# A nanobody against a Virgibacillus antibiotic biosynthesis monooxygenase

Target sequence, possibly one domain of the monooxygenase: MKAYMTNGTYSFLKQLEQKYHHKQFLFMENEANTLAYYEGEGKSIFASGRTYDILQGTGTCLKRGFVAMHHIPVTEEGQPVFEHQMQHRDNILVTTPGFQAFRFLKPTKGHVYVILTQWSTKAAYESWKATETYTKLYQNHHVKLPAYFADRPFNALYHMVKEDDEKQ

Starting nanobody (VHH): EVQLVESGGGLVQAGESLRLSCAASGSLDNFLVLGWYRQPPGKQREGVAAIHIGGEKWYAESVKGRFAISKANAKNTVYLQMNSLRPEDTAVYYCKVLLDNGDYWGQGTQVTVSS

Computed backbone of the complex, before any changes:
Amino acid sequence: MKAYMTNGTYSFLKQLEQKYHHKQFLFMENEANTLAYYEGEGKSIFASGRTYDILQGTGTCLKRGFVAMHHIPVTEEGQPVFEHQMQHRDNILVTTPGFQAFRFLKPTKGHVYVILTQWSTKAAYESWKATETYTKLYQNHHVKLPAYFADRPFNALYHMVKEDDEKQ
Amino acid sequence: EVQLVESGGGLVQAGESLRLSCAASGSLDNFLVLGWYRQPPGKQREGVAAIHIGGEKWYAESVKGRFAISKANAKNTVYLQMNSLRPEDTAVYYCKVLLDNGDYWGQGTQVTVSS
Repeated sequence: MKAYMTNGTYSFLKQLEQKYHHKQFLFMENEANTLAYYEGEGKSIFASGRTYDILQGTGTCLKRGFVAMHHIPVTEEGQPVFEHQMQHRDNILVTTPGFQAFRFLKPTKGHVYVILTQWSTKAAYESWKATETYTKLYQNHHVKLPAYFADRPFNALYHMVKEDDEKQ
Repeated sequence: EVQLVESGGGLVQAGESLRLSCAASGSLDNFLVLGWYRQPPGKQREGVAAIHIGGEKWYAESVKGRFAISKANAKNTVYLQMNSLRPEDTAVYYCKVLLDNGDYWGQGTQVTVSS
């Protein structure tokens, strides 16, 4: 199972979804851009974009809510260690208030992994971020990076886009 | 594949300003990180400023409030506005772009700040 995503205008990305009507995109946005996301197999329908192997998945990505994508650059040598360290990290999330989905995404090209979490609201995400569980997961990132990180992690945050065609 | 060309460096006096430009040969629409690094004489290369995917900006503490990073999407160009320059800002400045398939670096532009 793979995850595919790209940036673009909502109108362009919606047009692309309609052309490939057997695929359903999740649209999300912030002040910087609009992003389309879908899961599947085979070659990406996006001409340019990012493709990932889904190493772990819990919950269902919904068309409503708030998405956090945590980007983690990992050294080539450190990839097996990092992937092992990420095992079982989704177990705690299942019982967290507002949790909707988790995806651990390995890039098919390059070295930047993505941890995707989806929440019912931004407030639910912020409450989770304030926990000791979140701090333990990312504690070394704030003071001292783990040896397997190639660079400092960074976040991209989005709200899910409500689609007008749901009335049909 | 992206090629990066920096420009706008030079010799200036302390307190003056410079604007660095980084022209990309290709689209920056799906970047992960756009950044500026610098290498002071006799020191290791260090991060100066970045724009991350999603729009967040980061600055090194030593330049916060004095430097500003920006992007002109229509021109595939990244800028670094450097105000209130100090002799310790003297360095070769490098543009860096992180795409899904790796890092791309420019060749660097010299900035020299005299007291």

Residues are numbered sequentially along each chain, with no antibody numbering scheme. All structures and outcomes here were computed, and none reflects a measured affinity.

The site combined strand residues of the target, including Thr6, Asn7, Arg50, Tyr52, His71, Val112 and Phe154, with loops carrying Ser48, Gly49 and Lys109. The nanobody faced it with all three binding loops, CDR1, CDR2 and CDR3.

## Design 1: His52→Met/Ile53→Tyr

In the binder's CDR2, His52 and Ile53 both lay against target Phe154, and Ile53 also touched target His71. The double mutant scored below the starting design and could not be placed reliably. Tyrosine may have been too bulky, or methionine a poor substitute for the ring; the pairing left this open.

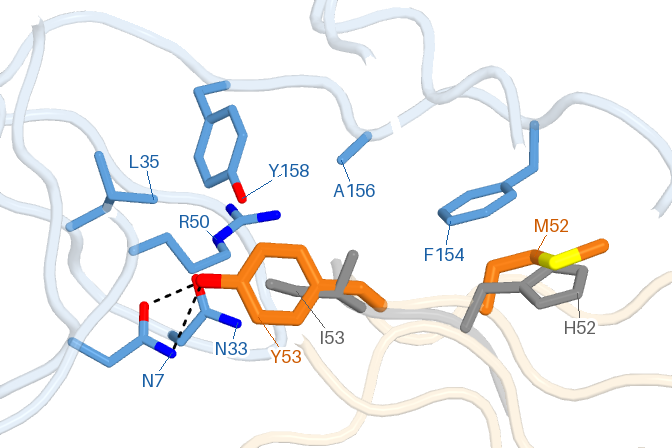
His52→Met/Ile53→Tyr near target Phe154 and Ala156, with old side chains gray, new ones orange and target residues blue. These views use one predicted model apiece and draw its polar contacts as dashes; the discussion ignores those that don't recur across predictions.

## Design 2: Asn101→Ala

Binder Asn101, in CDR3, rested against target Lys109. The calculation disfavored alanine and gave no dependable binding geometry. The amide may have supported the loop or its contact with the target in a way a methyl group could not.

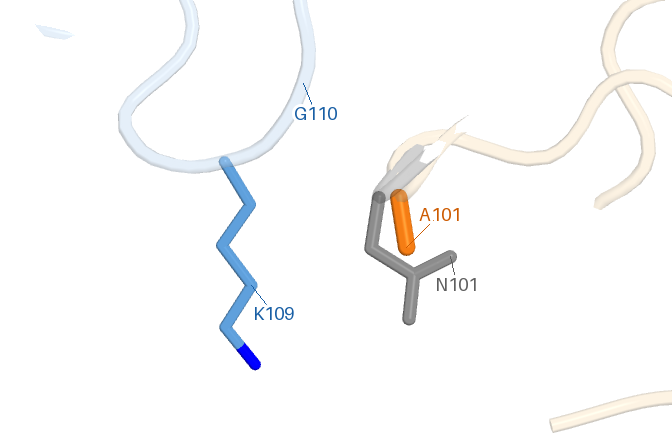
Asn101→Ala beside target Lys109 and Gly110.

## Design 3: Gly54→Val/Leu98→Val

Binder Gly54, in CDR2, grazed target Asn30, Ala32, Asn33 and Ala156, while CDR3's Leu98 brushed target His111 and Val112. The pair came out behind in the prediction, with an uncertain pose. A branched side chain replacing glycine might have crowded the loop, but either mutation could have been responsible.

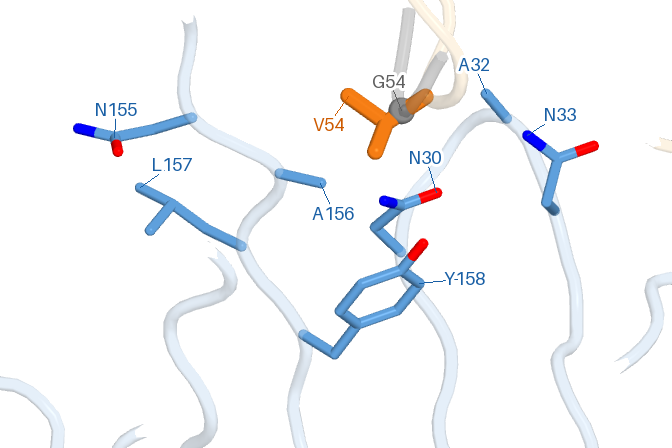
Gly54→Val near target Asn30, Ala32, Asn33 and Ala156.

## Design 4: Ile53→Val

This mutation removed one carbon from the binder side chain touching target His71 and Phe154. The design scored about level with the start and was not kept. Val53 made a backbone hydrogen bond to target Asn33, while binder Asp100 lost its backbone bond to target Gly110. The extra carbon appeared dispensable.

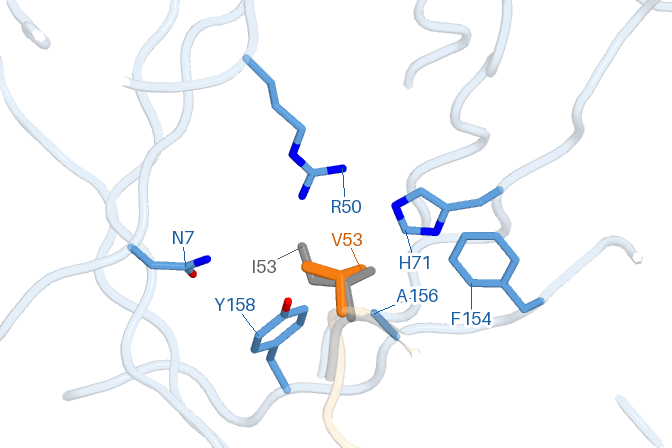
Ile53→Val near target His71 and Phe154.

## Design 5: Leu32→Asp

Binder Leu32, in CDR1, nestled against target Arg50 and Val112. Aspartate underperformed in silico, and the model found no convincing complex. Although a nearby arginine might seem to invite an acid, leucine probably served as nonpolar packing against the valine and the arginine's hydrocarbon stem.

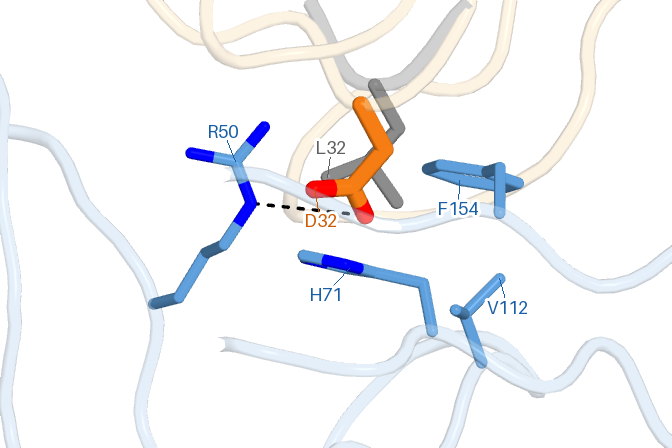
Leu32→Asp near target Arg50 and Val112.

## Design 6: Gly54→Ser

Serine added a small polar side chain where binder Gly54 skimmed target Asn30, Ala32, Asn33 and Ala156. By the model, this design was less likely to bind, and its placement was unreliable. Space may have been tight, or the loop may have needed backbone angles that glycine adopts most easily.

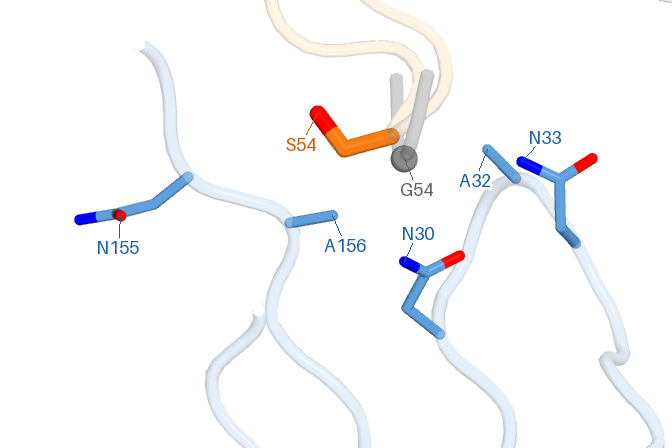
Gly54→Ser near target Asn33 and Ala156.

## Design 7: Asp100→Asn

Binder Asp100, in CDR3, formed a salt bridge with target Lys109 and a backbone hydrogen bond with target Gly110. The neutral amide came out ahead and became the best design so far. Asn100 gave up both contacts and settled against target Arg50. Removing the charge apparently let the loop find a more suitable position, so a modelled salt bridge was not necessarily worth preserving.

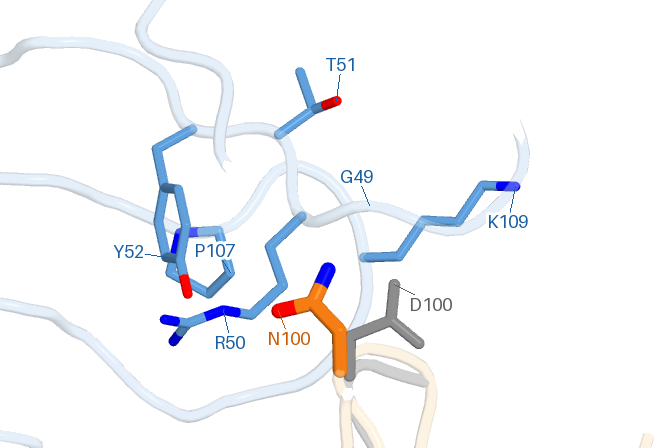
Asp100→Asn among target Arg50, Tyr52 and Lys109.

## Design 8: His52→Asn/Ile53→Val

With Asn100 in place, binder His52 and Ile53 both touched target Phe154, and the Ile53 backbone bonded to target Asn33. The calculation favored the double mutation, making this the best design so far.

Both smaller residues retained those contacts. Elsewhere, binder Tyr37 gained packing with target Tyr148, and binder Trp58 with target Phe149, suggesting that a trimmer CDR2 allowed a closer fit. Val53 alone had been neutral in the starting background, but Asn52 was never tested alone, so the gain belonged to the pair.

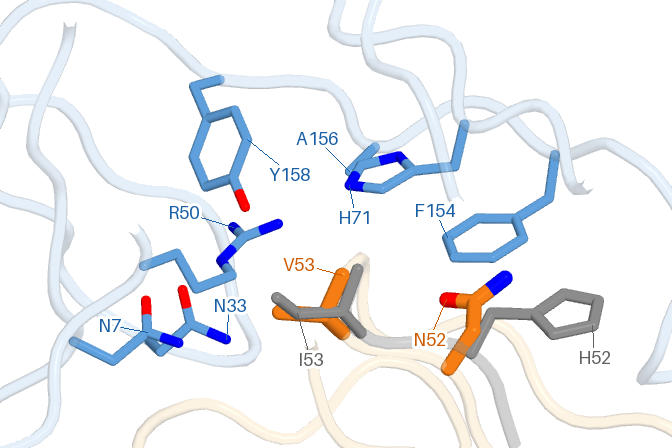
His52→Asn/Ile53→Val near target Asn33 and Phe154.

## Design 9: Asn100→Arg

In the best design so far, binder Asn100 lay on target Arg50 and hydrogen-bonded to target Tyr52. Arginine scored far below it. The long side chain touched target Ser48 and Arg50 and bonded to the target backbone at Ser48 and Gly49. However, the tyrosine bond vanished, as did the new Tyr37 and Trp58 packing and binder Asn30's packing on target Thr6. A bulky cation near target Arg50 and Lys109 plausibly disturbed the wider fit.

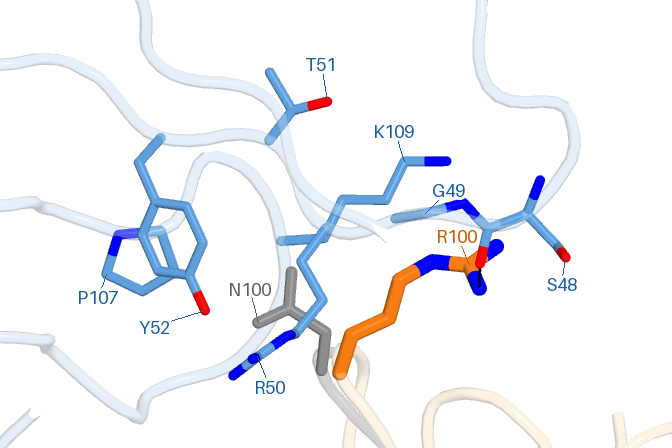
Asn100→Arg near target Ser48, Gly49 and Arg50.

## Design 10: Trp58→Thr

Binder Trp58, in CDR2, leaned on target Phe149. Threonine left the prediction essentially unchanged and was not adopted. It still reached the phenylalanine, suggesting that this contact did not require a large aromatic ring.

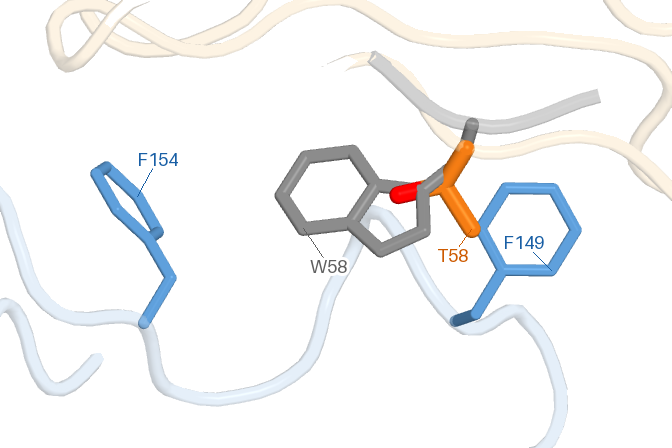
Trp58→Thr near target Phe149 and Phe154.

## Design 11: Asn100→Asp

This mutation restored the original acid where binder Asn100 contacted target Arg50 and Tyr52. The reversion underperformed in silico. Asp100 kept the arginine packing but lost the tyrosine hydrogen bond and did not recover its old salt bridge. The position seemed to prefer a compact neutral amide, which can both donate and accept hydrogen bonds.

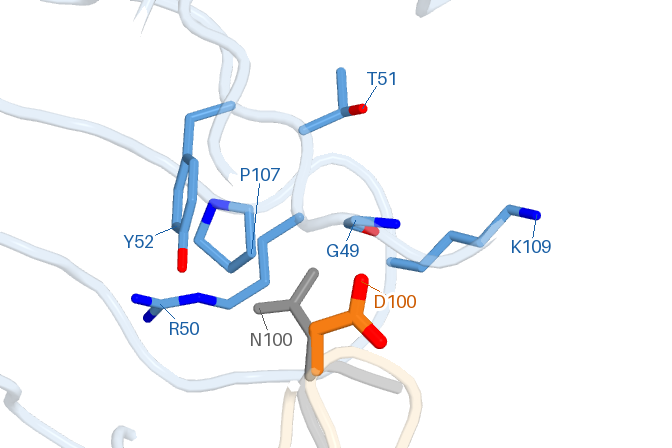
Asn100→Asp near target Arg50 and Tyr52.

## Design 12: Ser27→Gly/Asp29→Asn

In the binder's CDR1, Ser27 had no persistent target contact, and Asp29 bonded through its backbone to target Asn7. The pair scored about the same as the best design so far and was not carried forward. Gly27 remained out of contact and Asn29 kept the bond, as expected for an interaction that did not use the side chain.

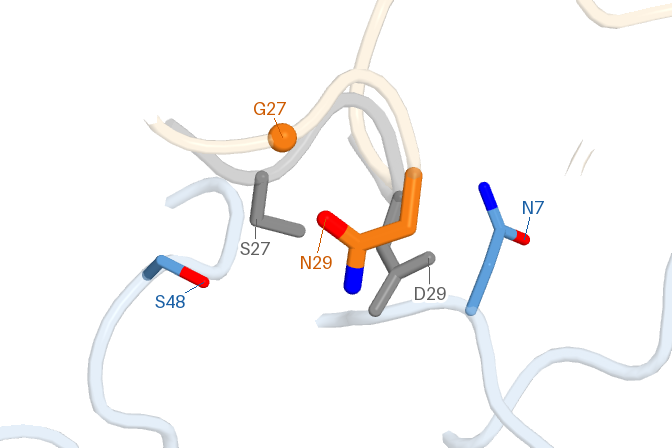
Ser27→Gly/Asp29→Asn near target Asn7 and Ser48.

## Design 13: Leu32→Ala

Alanine shortened binder Leu32, which sat against target Arg50 and Val112, while keeping it nonpolar. The calculation strongly disfavored the mutation and produced no trustworthy pose. Together with the aspartate result, this suggested that the position needed enough hydrophobic bulk to fill the space.

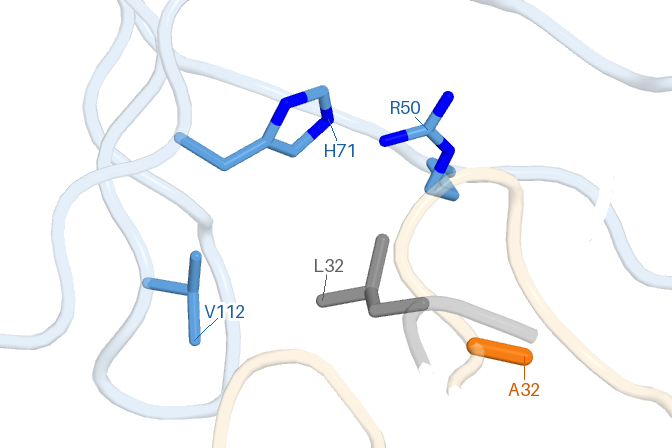
Leu32→Ala, laid onto the earlier design's pose, near target Arg50, His71 and Val112.

## Design 14: Asn30→Phe

Binder Asn30, in CDR1, hydrogen-bonded to target Thr6 and to the target backbone at Asn7 and Ser48. It also packed against target Thr6, Gly49 and Arg50. Phenylalanine came out behind in the prediction. The ring touched target Ser48 and Gly49 but made no hydrogen bonds, and that packing probably could not replace the amide's polar network.

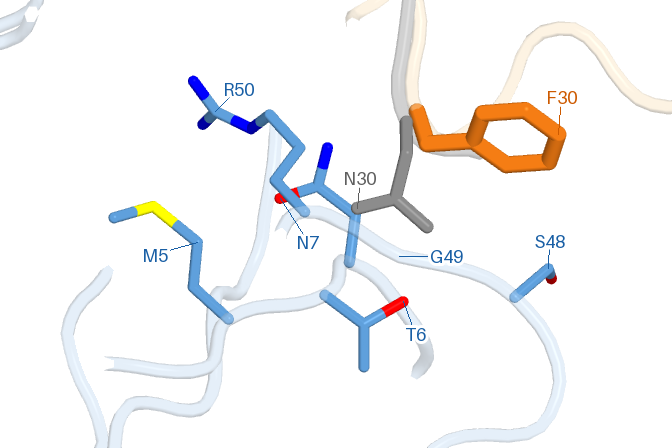
Asn30→Phe near target Thr6, Asn7, Ser48 and Gly49.

## Design 15: Trp58→Ala/Leu98→Tyr

Binder Trp58 rested on target Phe149, and binder Leu98 lightly touched target His111 and Val112. By the model, the double mutant was less likely to bind. Ala58 still met the phenylalanine, while Tyr98 only grazed target Asp151. Binder Val33 lost its packing on target Phe154, and binder Lys96 its salt bridge to target Asp151. The earlier tolerance of Thr58 cast suspicion on the tyrosine, though neither mutation was isolated.

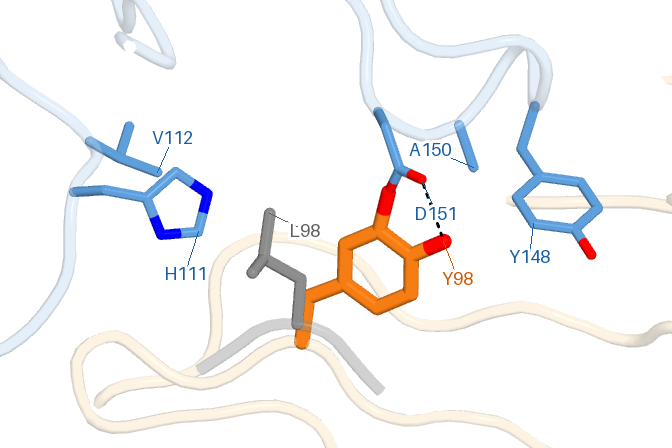
Leu98→Tyr near target His111, Val112 and Asp151.

## Design 16: Gly54→Tyr

Here a large ring replaced binder Gly54, which made glancing contact with target Asn30, Ala32 and Ala156. The design fell far behind in the prediction and had no settled pose. A position that disfavored even serine presumably lacked the room or backbone freedom for tyrosine.

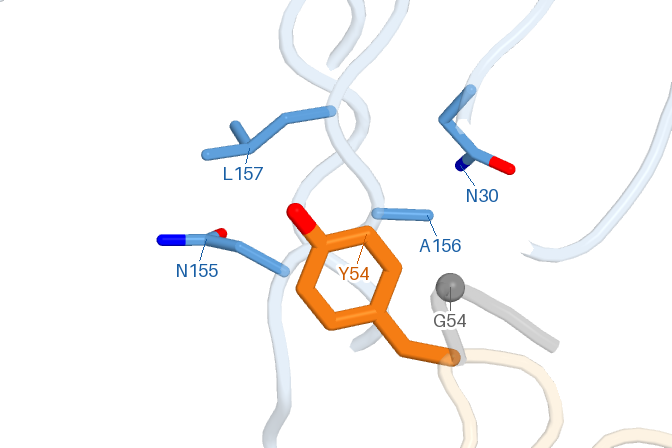
Gly54→Tyr near target Asn30, Asn155 and Ala156.

## Design 17: Gly102→Glu

Binder Gly102, in CDR3, had no lasting contact with the target. Glutamate outperformed it by a large margin in silico, giving a new best design so far. Glu102 packed against target Lys109 and formed a salt bridge with it.

The pose also shifted. Binder Leu32 gained target His71, and binder Asn100 bonded to target Ser48 and the Gly49 backbone. Binder Asn30 lost its packing on target Thr6 and its bond to the target's Ser48 backbone, and binder Tyr37 left target Tyr148. An acid at binder position 102 apparently met the lysine in a better overall arrangement than one at 100 had.

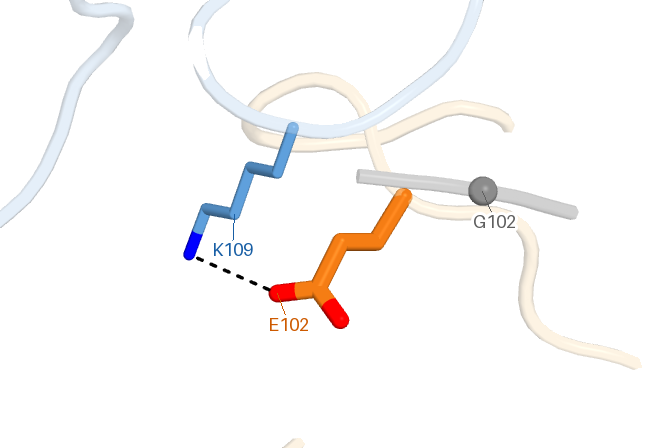
Gly102→Glu beside target Lys109.

## Design 18: Gly54→Arg

In the shifted pose, binder Gly54 just brushed target Asn155 and Ala156. Arginine scored far below the best design so far, although it bonded to the target's Asn155 backbone and packed along target Asn155, Ala156 and Leu157. These added contacts did not explain the drop. Strain from replacing glycine was one possibility consistent with every substitution tried here.

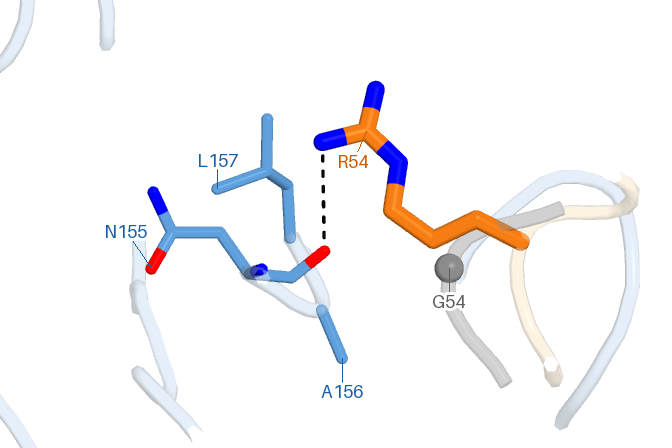
Gly54→Arg against target Asn155, Ala156 and Leu157.

## The final design and what the target wants

Design 17 was the best overall, carrying His52→Asn/Ile53→Val/Asp100→Asn/Gly102→Glu. It scored far above the start, with a confidently predicted interface.

Final sequence: EVQLVESGGGLVQAGESLRLSCAASGSLDNFLVLGWYRQPPGKQREGVAAINVGGEKWYAESVKGRFAISKANAKNTVYLQMNSLRPEDTAVYYCKVLLNNEDYWGQGTQVTVSS

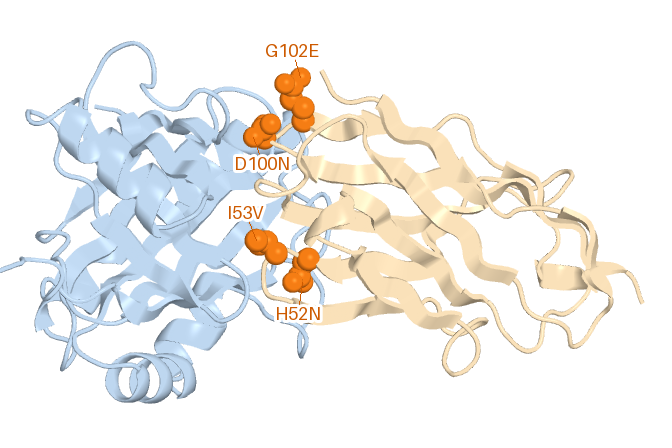
The whole final complex, with the target pale blue, the binder pale orange and side chains that differ from the start as orange spheres.

In CDR1, the predictions favored a polar amide at binder position 30, bonding to target Thr6 and the Asn7 backbone. At 32 they favored a substantial hydrophobic side chain, leucine, against target Arg50, His71 and Val112. Target Phe154 was covered by modestly sized binder residues: Val33, Asn52 and Val53.

In CDR3, they favored a neutral asparagine at binder position 100, finally bonded to target Ser48 and Gly49. They also favored keeping binder Asn101, which ended up against target Arg50 and bonded to target Tyr52, and placing glutamate at 102 to pair with target Lys109.

The binder tolerated the changes at 27 and 29, and threonine at 58. The predictions argued against replacing its Gly54, shrinking or charging Leu32, putting phenylalanine at 30 or alanine at 101, and placing either charge at 100.